# Antibody mutations at a helix-and-loop site on a DUF2442 protein

The site on this bacterial DUF2442 domain-containing protein posed a problem of mixed chemistry. Its helices and loops placed phenylalanine, leucine, proline and isoleucine among lysines and asparagines, so an antibody Fv faced greasy patches alongside groups that are costly to take out of water. All structures and binding outcomes described here were predicted by modelling the complex, and none was measured.

Target sequence: MEISVEHAEYIEKYLLNLKFSDGTEKTVDFGFFLHNSLNPMIKKYLNIEIFKKFTVEYGDLFWGDYDLCFPVADLYEGSI

Starting Fv: VH: QVQLQESGPGLVKPSETLSLTCTVSGGSIRRSSWSWIRQPPGKGLEWIGYIDFRGTTDYNPSLKSRVTISVDTAKNQFSLNLNSVTAADTAVYYCARFGFERDPDTGNWVRSVVWGQGTPVTVSS VL: DIVMTQSPLSLPVTPGEPASMSCRSSQSLFDEDIETWLDWYLQKPGQSPQLLIYLISNRYSGVSDRFSGSGSGTNFTLKISRVEAEDVGVYYCMQATFLPVTFGPGTKVDIK

Numbering runs sequentially along each chain. Antibody residues carry the label VH or VL, and all other residues belong to the target. Each mutant was made from, and compared with, the best design so far.

## VL I34E

Mutant VL I34E had diminished target binding in the prediction. The isoleucine had rested against target P40, K43 and K44, whereas glutamate kept only K43, with which it formed a salt bridge. Lysine has a long hydrocarbon stem as well as a charged tip, and this spot probably suited an uncharged packing surface better than a carboxylate. The mutation was dropped.

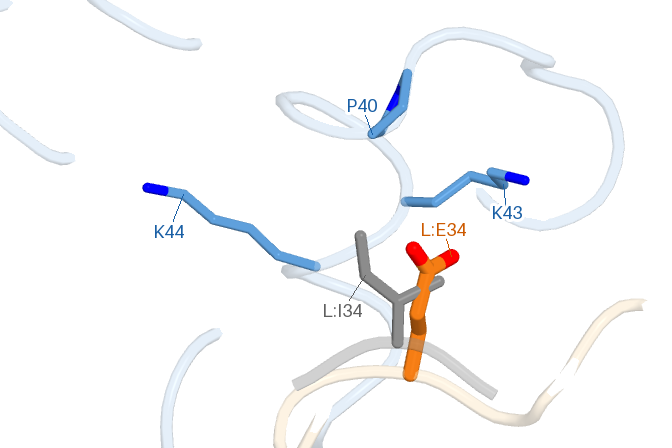
VL I34E beside target P40, K43 and K44, with the old side chain in gray, the new one in orange and target residues in blue. Here and below, any dashes link polar atoms that lie close in one sampled model; the text goes by what most predictions agree on, which may be fewer bonds.

## VL L99K

The bottom line on VL L99K was poorer predicted binding. Leucine had covered target P40, but the lysine had no well-defined position in the model. A proline ring offers a nonpolar face and nothing to neutralize a positive charge, which may explain the loss. Leucine stayed.

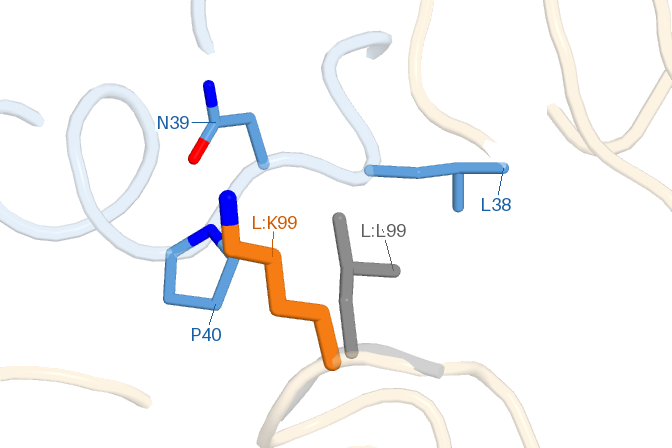
VL L99K with target L38, N39 and P40.

## VH W109I

The model said VH W109I weakened the interface with the target. Isoleucine met target G31, F32 and H35 just as tryptophan had, and VH R31 even picked up target I80, so the contact partners alone did not explain the result. A broad, flat ring may have covered this stretch of helix better than a small branched side chain. Tryptophan was retained.

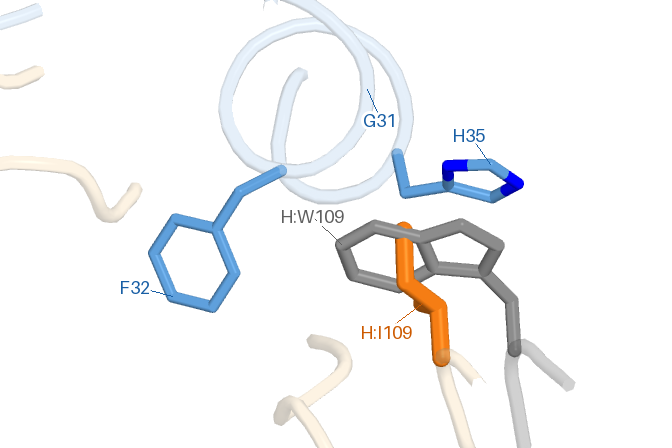
VH W109I with target G31, F32 and H35.

## VH W109Y + VL I34Y

In mutant VH W109Y + VL I34Y, predicted target binding was roughly preserved. VH Y109 still lay against target G31, F32 and H35 and added a hydrogen bond to the F32 backbone. VL Y34 held on to K43 but gave up P40 and K44, while the backbone of VH T106 gained a hydrogen bond to target K13.

The result fitted a preference for an aromatic ring at VH 109, although a gain from one mutation could have hidden a loss from the other. Neither was carried forward.

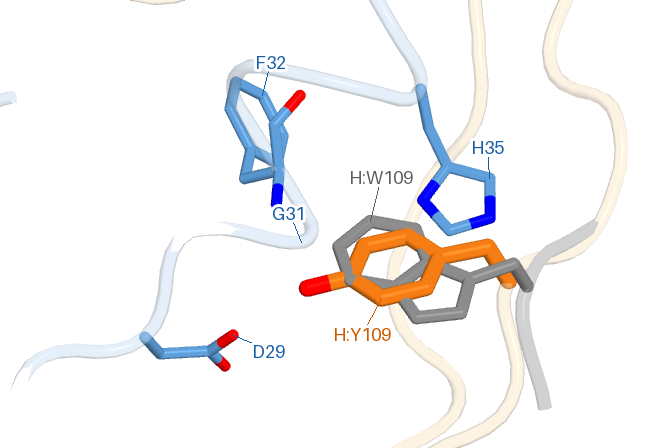
VH W109Y with target D29, G31, F32 and H35.

## VH G99Q + VL F98N

For VH G99Q + VL F98N, the prediction came down to poorer binding. VH G99 had only grazed target N36, and the glutamine reached F32 instead. At VL 98, both phenylalanine and asparagine made marginal contact with P40. Elsewhere, VH S33 lost its hydrogen bond to the backbone of target N36.

Replacing glycine may have disturbed the shape of CDR-H3, but that could not be separated from removing the VL aromatic ring. Both mutations were discarded.

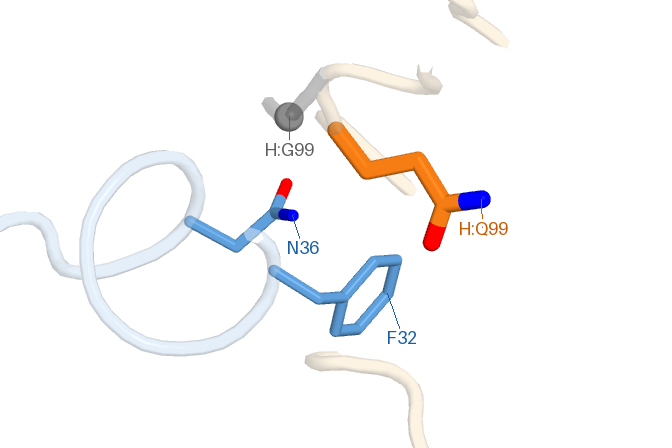
VH G99Q with target F32 and N36.

## VL F98Y

According to the model, VL F98Y left the interface about as strong as before. Tyrosine settled against target P40, which phenylalanine had only brushed. VH R31 also gained contact with target I80, and VH S33 with L38. The extra contacts brought no clear advantage, and the starting Fv remained the best design so far.

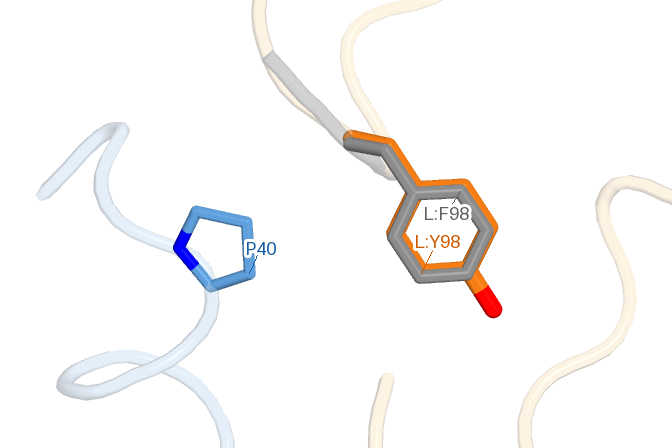
VL F98Y with target P40.

## VH S33D + VL D33Y

Mutant VH S33D + VL D33Y showed enhanced target binding in the model. VH S33 had hydrogen-bonded to the backbone of target N36. The aspartate bonded to the backbone of L38 instead and fitted against S37 and L38. At VL 33, tyrosine kept the old contacts with target K44 and I50 and extended them to N47.

Both changes made chemical sense: a carboxylate can accept a hydrogen bond from a loop's backbone amide, and an aromatic ring can cover isoleucine and a lysine stem better than aspartate can. Their separate contributions were unknown. Both were carried forward in the new best design so far.

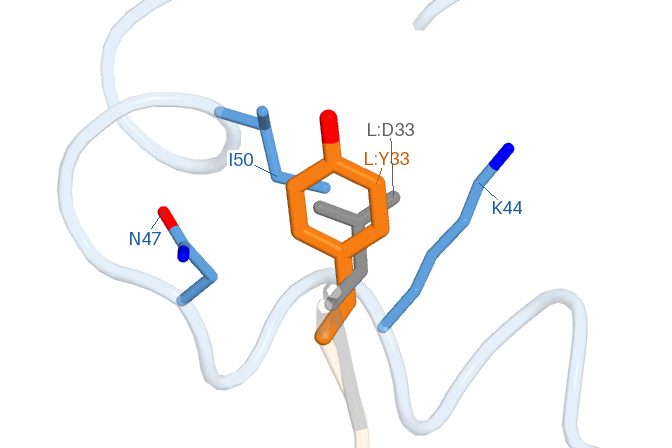
VL D33Y with target K44, N47 and I50.

## VH R30S + VL E35D

The bottom line on VH R30S + VL E35D was that predicted binding was essentially unaffected. VH R30 had formed a salt bridge with target D74, and serine put no lasting contact in its place. Neither acid at VL 35 engaged the target consistently. The bridge may have been worth little, as is common for ion pairs exposed to water. This mutant was not adopted.

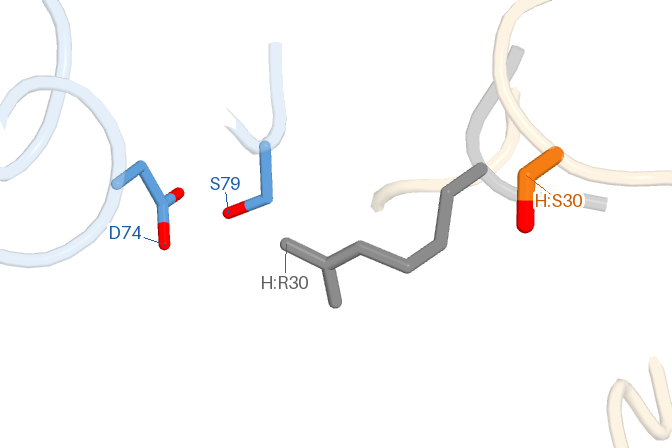
VH R30S with target D74 and S79.

## VH D33V

The model indicated that VH D33V weakened the interface. Valine still touched target L38 but lost the contact with S37 and the hydrogen bond to the L38 backbone. A new contact between VH R54 and target F70 did not compensate. Since serine and aspartate had both bonded to the backbone of this target segment, the position appeared to need a polar group. Aspartate stayed.

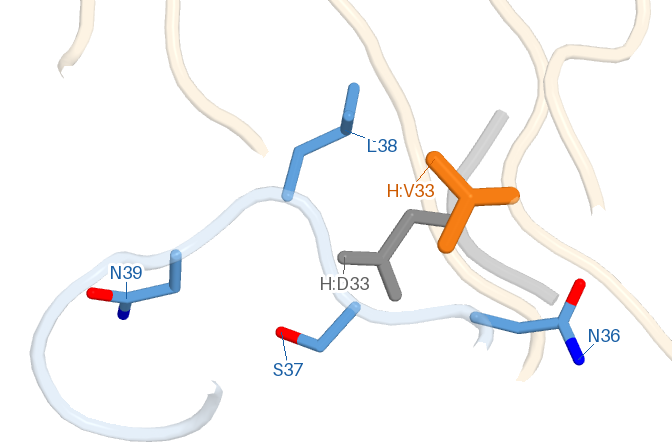
VH D33V with target N36, S37, L38 and N39.

## VH R31H + VH Y50T + VL I34P

In mutant VH R31H + VH Y50T + VL I34P, predicted target binding was greatly diminished. VH H31 kept the arginine's contact with target F32 and its hydrogen bond to the I80 backbone, and added S79. VH T50 touched L38 as tyrosine had. VL P34, however, lost the isoleucine's hold on P40, K43 and K44, and neighboring VL Y33 came away from target I50.

Proline restricts the backbone and may have distorted CDR-L1, though the VH mutations could also have contributed. None was kept.

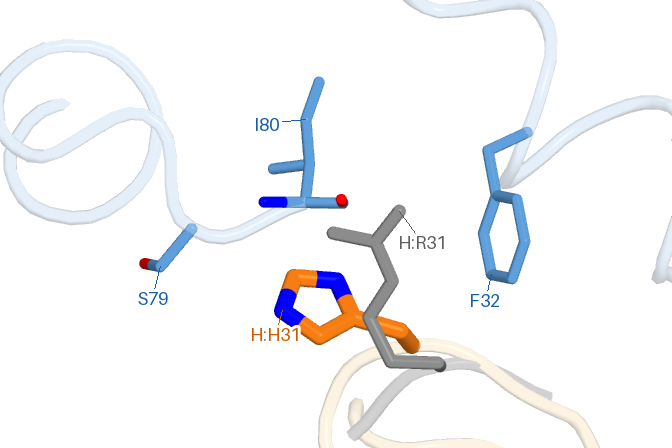
VH R31H with target F32, S79 and I80.

## VH R30S + VH R102E + VL E35D

The net result of VH R30S + VH R102E + VL E35D was improved predicted binding. VH R102 had placed a positive charge close to target K13, and glutamate put an opposite charge there, although it made only glancing contact. VH S30 again gave up the bridge to target D74, and VL 35 still had no stable contact.

VH R30S + VL E35D had been neutral on the same background, so the gain pointed to VH R102E, probably through relief of charge repulsion. All three mutations entered the best design so far.

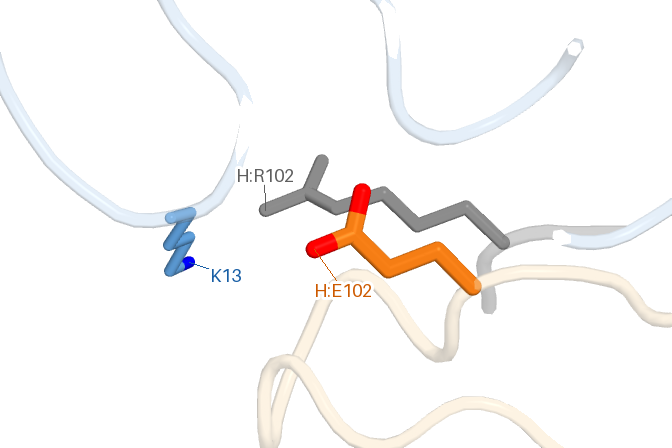
VH R102E with target K13.

## VH S35T + VH Y50W + VH G99A

The model said VH S35T + VH Y50W + VH G99A severely weakened the interface. Each position kept its partner: VH 50 lay against target L38, VH 35 skimmed L38, and VH 99 skimmed N36. The losses appeared elsewhere, as VH D33 parted from target S37 and the VL A96 backbone lost its hydrogen bond to K43.

Every mutation added bulk, so crowding around this target segment was a plausible cause, though no single change could be blamed. The set was dropped.

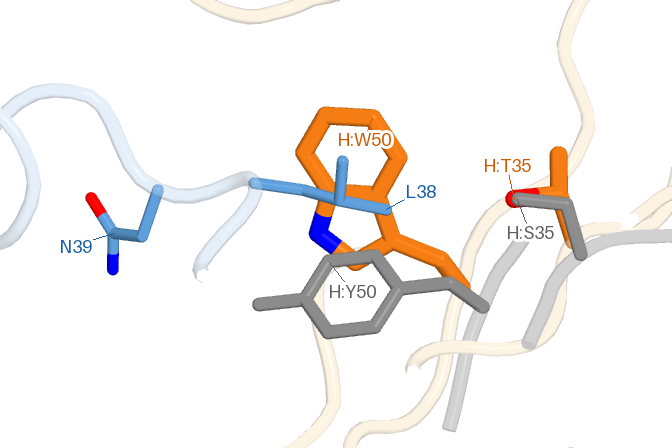
VH Y50W + VH S35T with target L38 and N39.

## VH S112N

Mutant VH S112N had its target binding largely preserved in the prediction. Neither serine nor asparagine made a persistent contact from this CDR-H3 position. VH F53 lost its contact with target F33, at no evident cost. With nothing gained from exchanging one small polar residue for another, serine stayed.

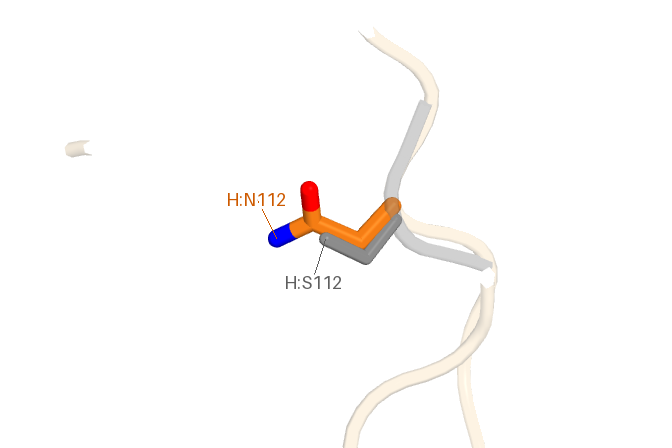
VH S112N, with no target residue near enough to be drawn.

## VH V113D

The bottom line on VH V113D was improved binding in the model. Neither valine nor aspartate was in steady touch with the target, so direct contacts did not explain the gain. The added negative charge might have complemented the site's lysines at a distance, or it might have shifted the preferred shape of CDR-H3. The mutation joined the best design so far.

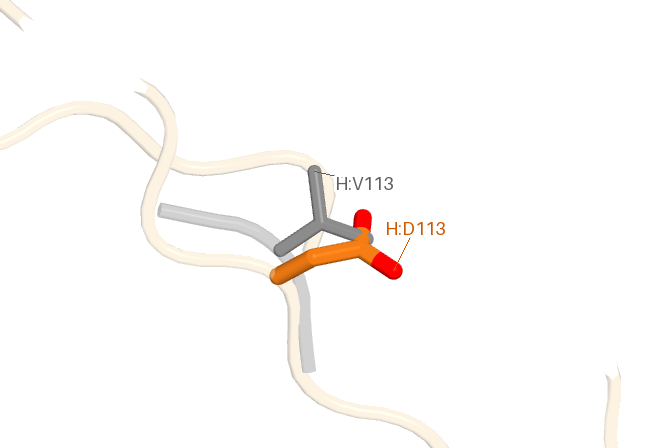
VH V113D, with no target residue near enough to be drawn.

## VH R54N + VH F98D

In the model, VH R54N + VH F98D left the interface far weaker. VH R54 had no stable target contact in this background, and asparagine only brushed target F33. VH F98 had leaned on target L38, a contact that aspartate lost altogether.

Trading a nonpolar ring for a charge beside leucine seemed the likelier cause, although neither mutation was tried alone. Both were rejected.

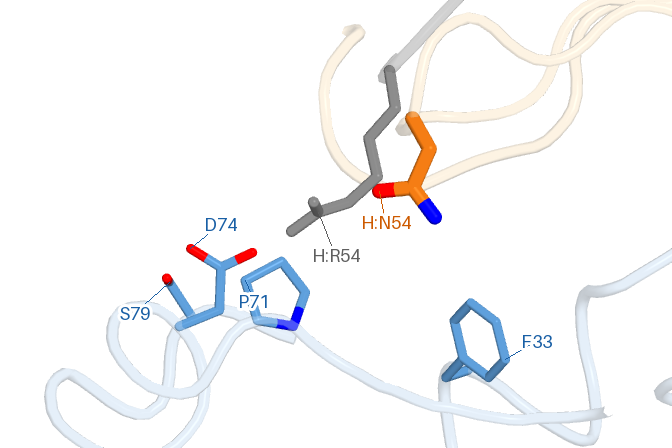
VH R54N with target F33, P71, D74 and S79.

## VL Y33L + VL I34T

Mutant VL Y33L + VL I34T was predicted to have diminished target binding. VL L33 retained target K44 and I50 but no longer reached N47. VL T34 retained K43 but lost P40 and K44. The smaller side chains probably covered too little of this surface, though the loss could not be divided between them. VL Y33 and VL I34 stayed.

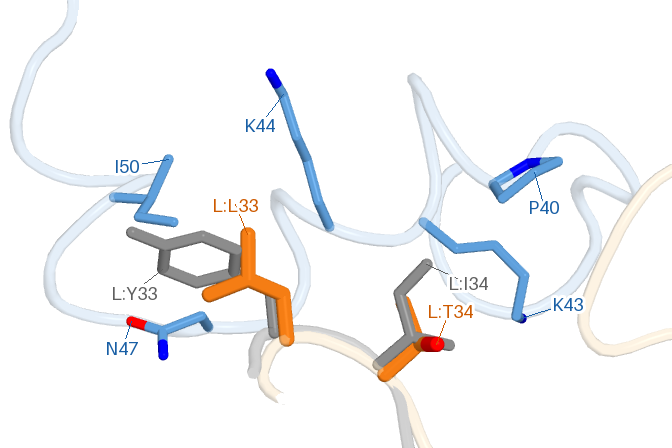
VL Y33L + VL I34T with target P40, K43, K44, N47 and I50.

## The resulting Fv

The best design overall carried VH R30S + VH S33D + VH R102E + VH V113D + VL D33Y + VL E35D. Its predicted binding was far better than that of the starting Fv, and its interface was modelled with confidence. In this complex, VH E102 formed a salt bridge with target K13.

Final Fv: VH: QVQLQESGPGLVKPSETLSLTCTVSGGSISRSDWSWIRQPPGKGLEWIGYIDFRGTTDYNPSLKSRVTISVDTAKNQFSLNLNSVTAADTAVYYCARFGFEEDPDTGNWVRSDVWGQGTPVTVSS VL: DIVMTQSPLSLPVTPGEPASMSCRSSQSLFDEYIDTWLDWYLQKPGQSPQLLIYLISNRYSGVSDRFSGSGSGTNFTLKISRVEAEDVGVYYCMQATFLPVTFGPGTKVDIK

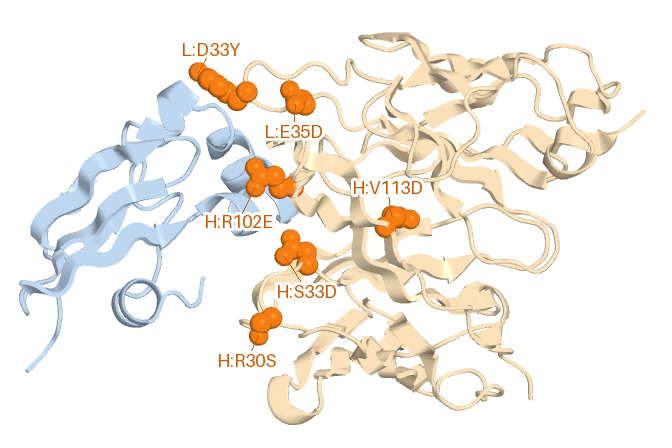
The whole final complex, with the target in pale blue, the Fv in pale orange and the side chains that differ from the start as orange spheres.

## What this target wanted from a binder

The predictions favored aromatic and aliphatic side chains over the target's nonpolar patches. Target L38 was surrounded by VH Y50, VH F98, VL W37 and VL L99, with that leucine also covering P40. The helical face at G31, F32 and H35 appeared to prefer an aromatic ring at VH 109, with VH F100 also on H35 and VH R31 spanning F32 and I80. VL Y33 and VL I34 supplied uncharged bulk over the region from P40 to I50, including its lysines.

Acidic residues were favored at particular positions: a hydrogen-bonding aspartate at VH 33 for the L38 backbone, glutamate at VH 102 opposite K13, and aspartate at VH 113, for reasons the contacts did not reveal.

The predictions argued against charges at the packing positions VL 34 and VL 99, a positive charge beside target K13, valine at VH 33 and isoleucine at VH 109. With less certainty, because the mutations came in groups, they also disfavored aspartate at VH 98, proline at VL 34, smaller side chains at VL 33 and VL 34, and replacing VH Y50 or VH G99.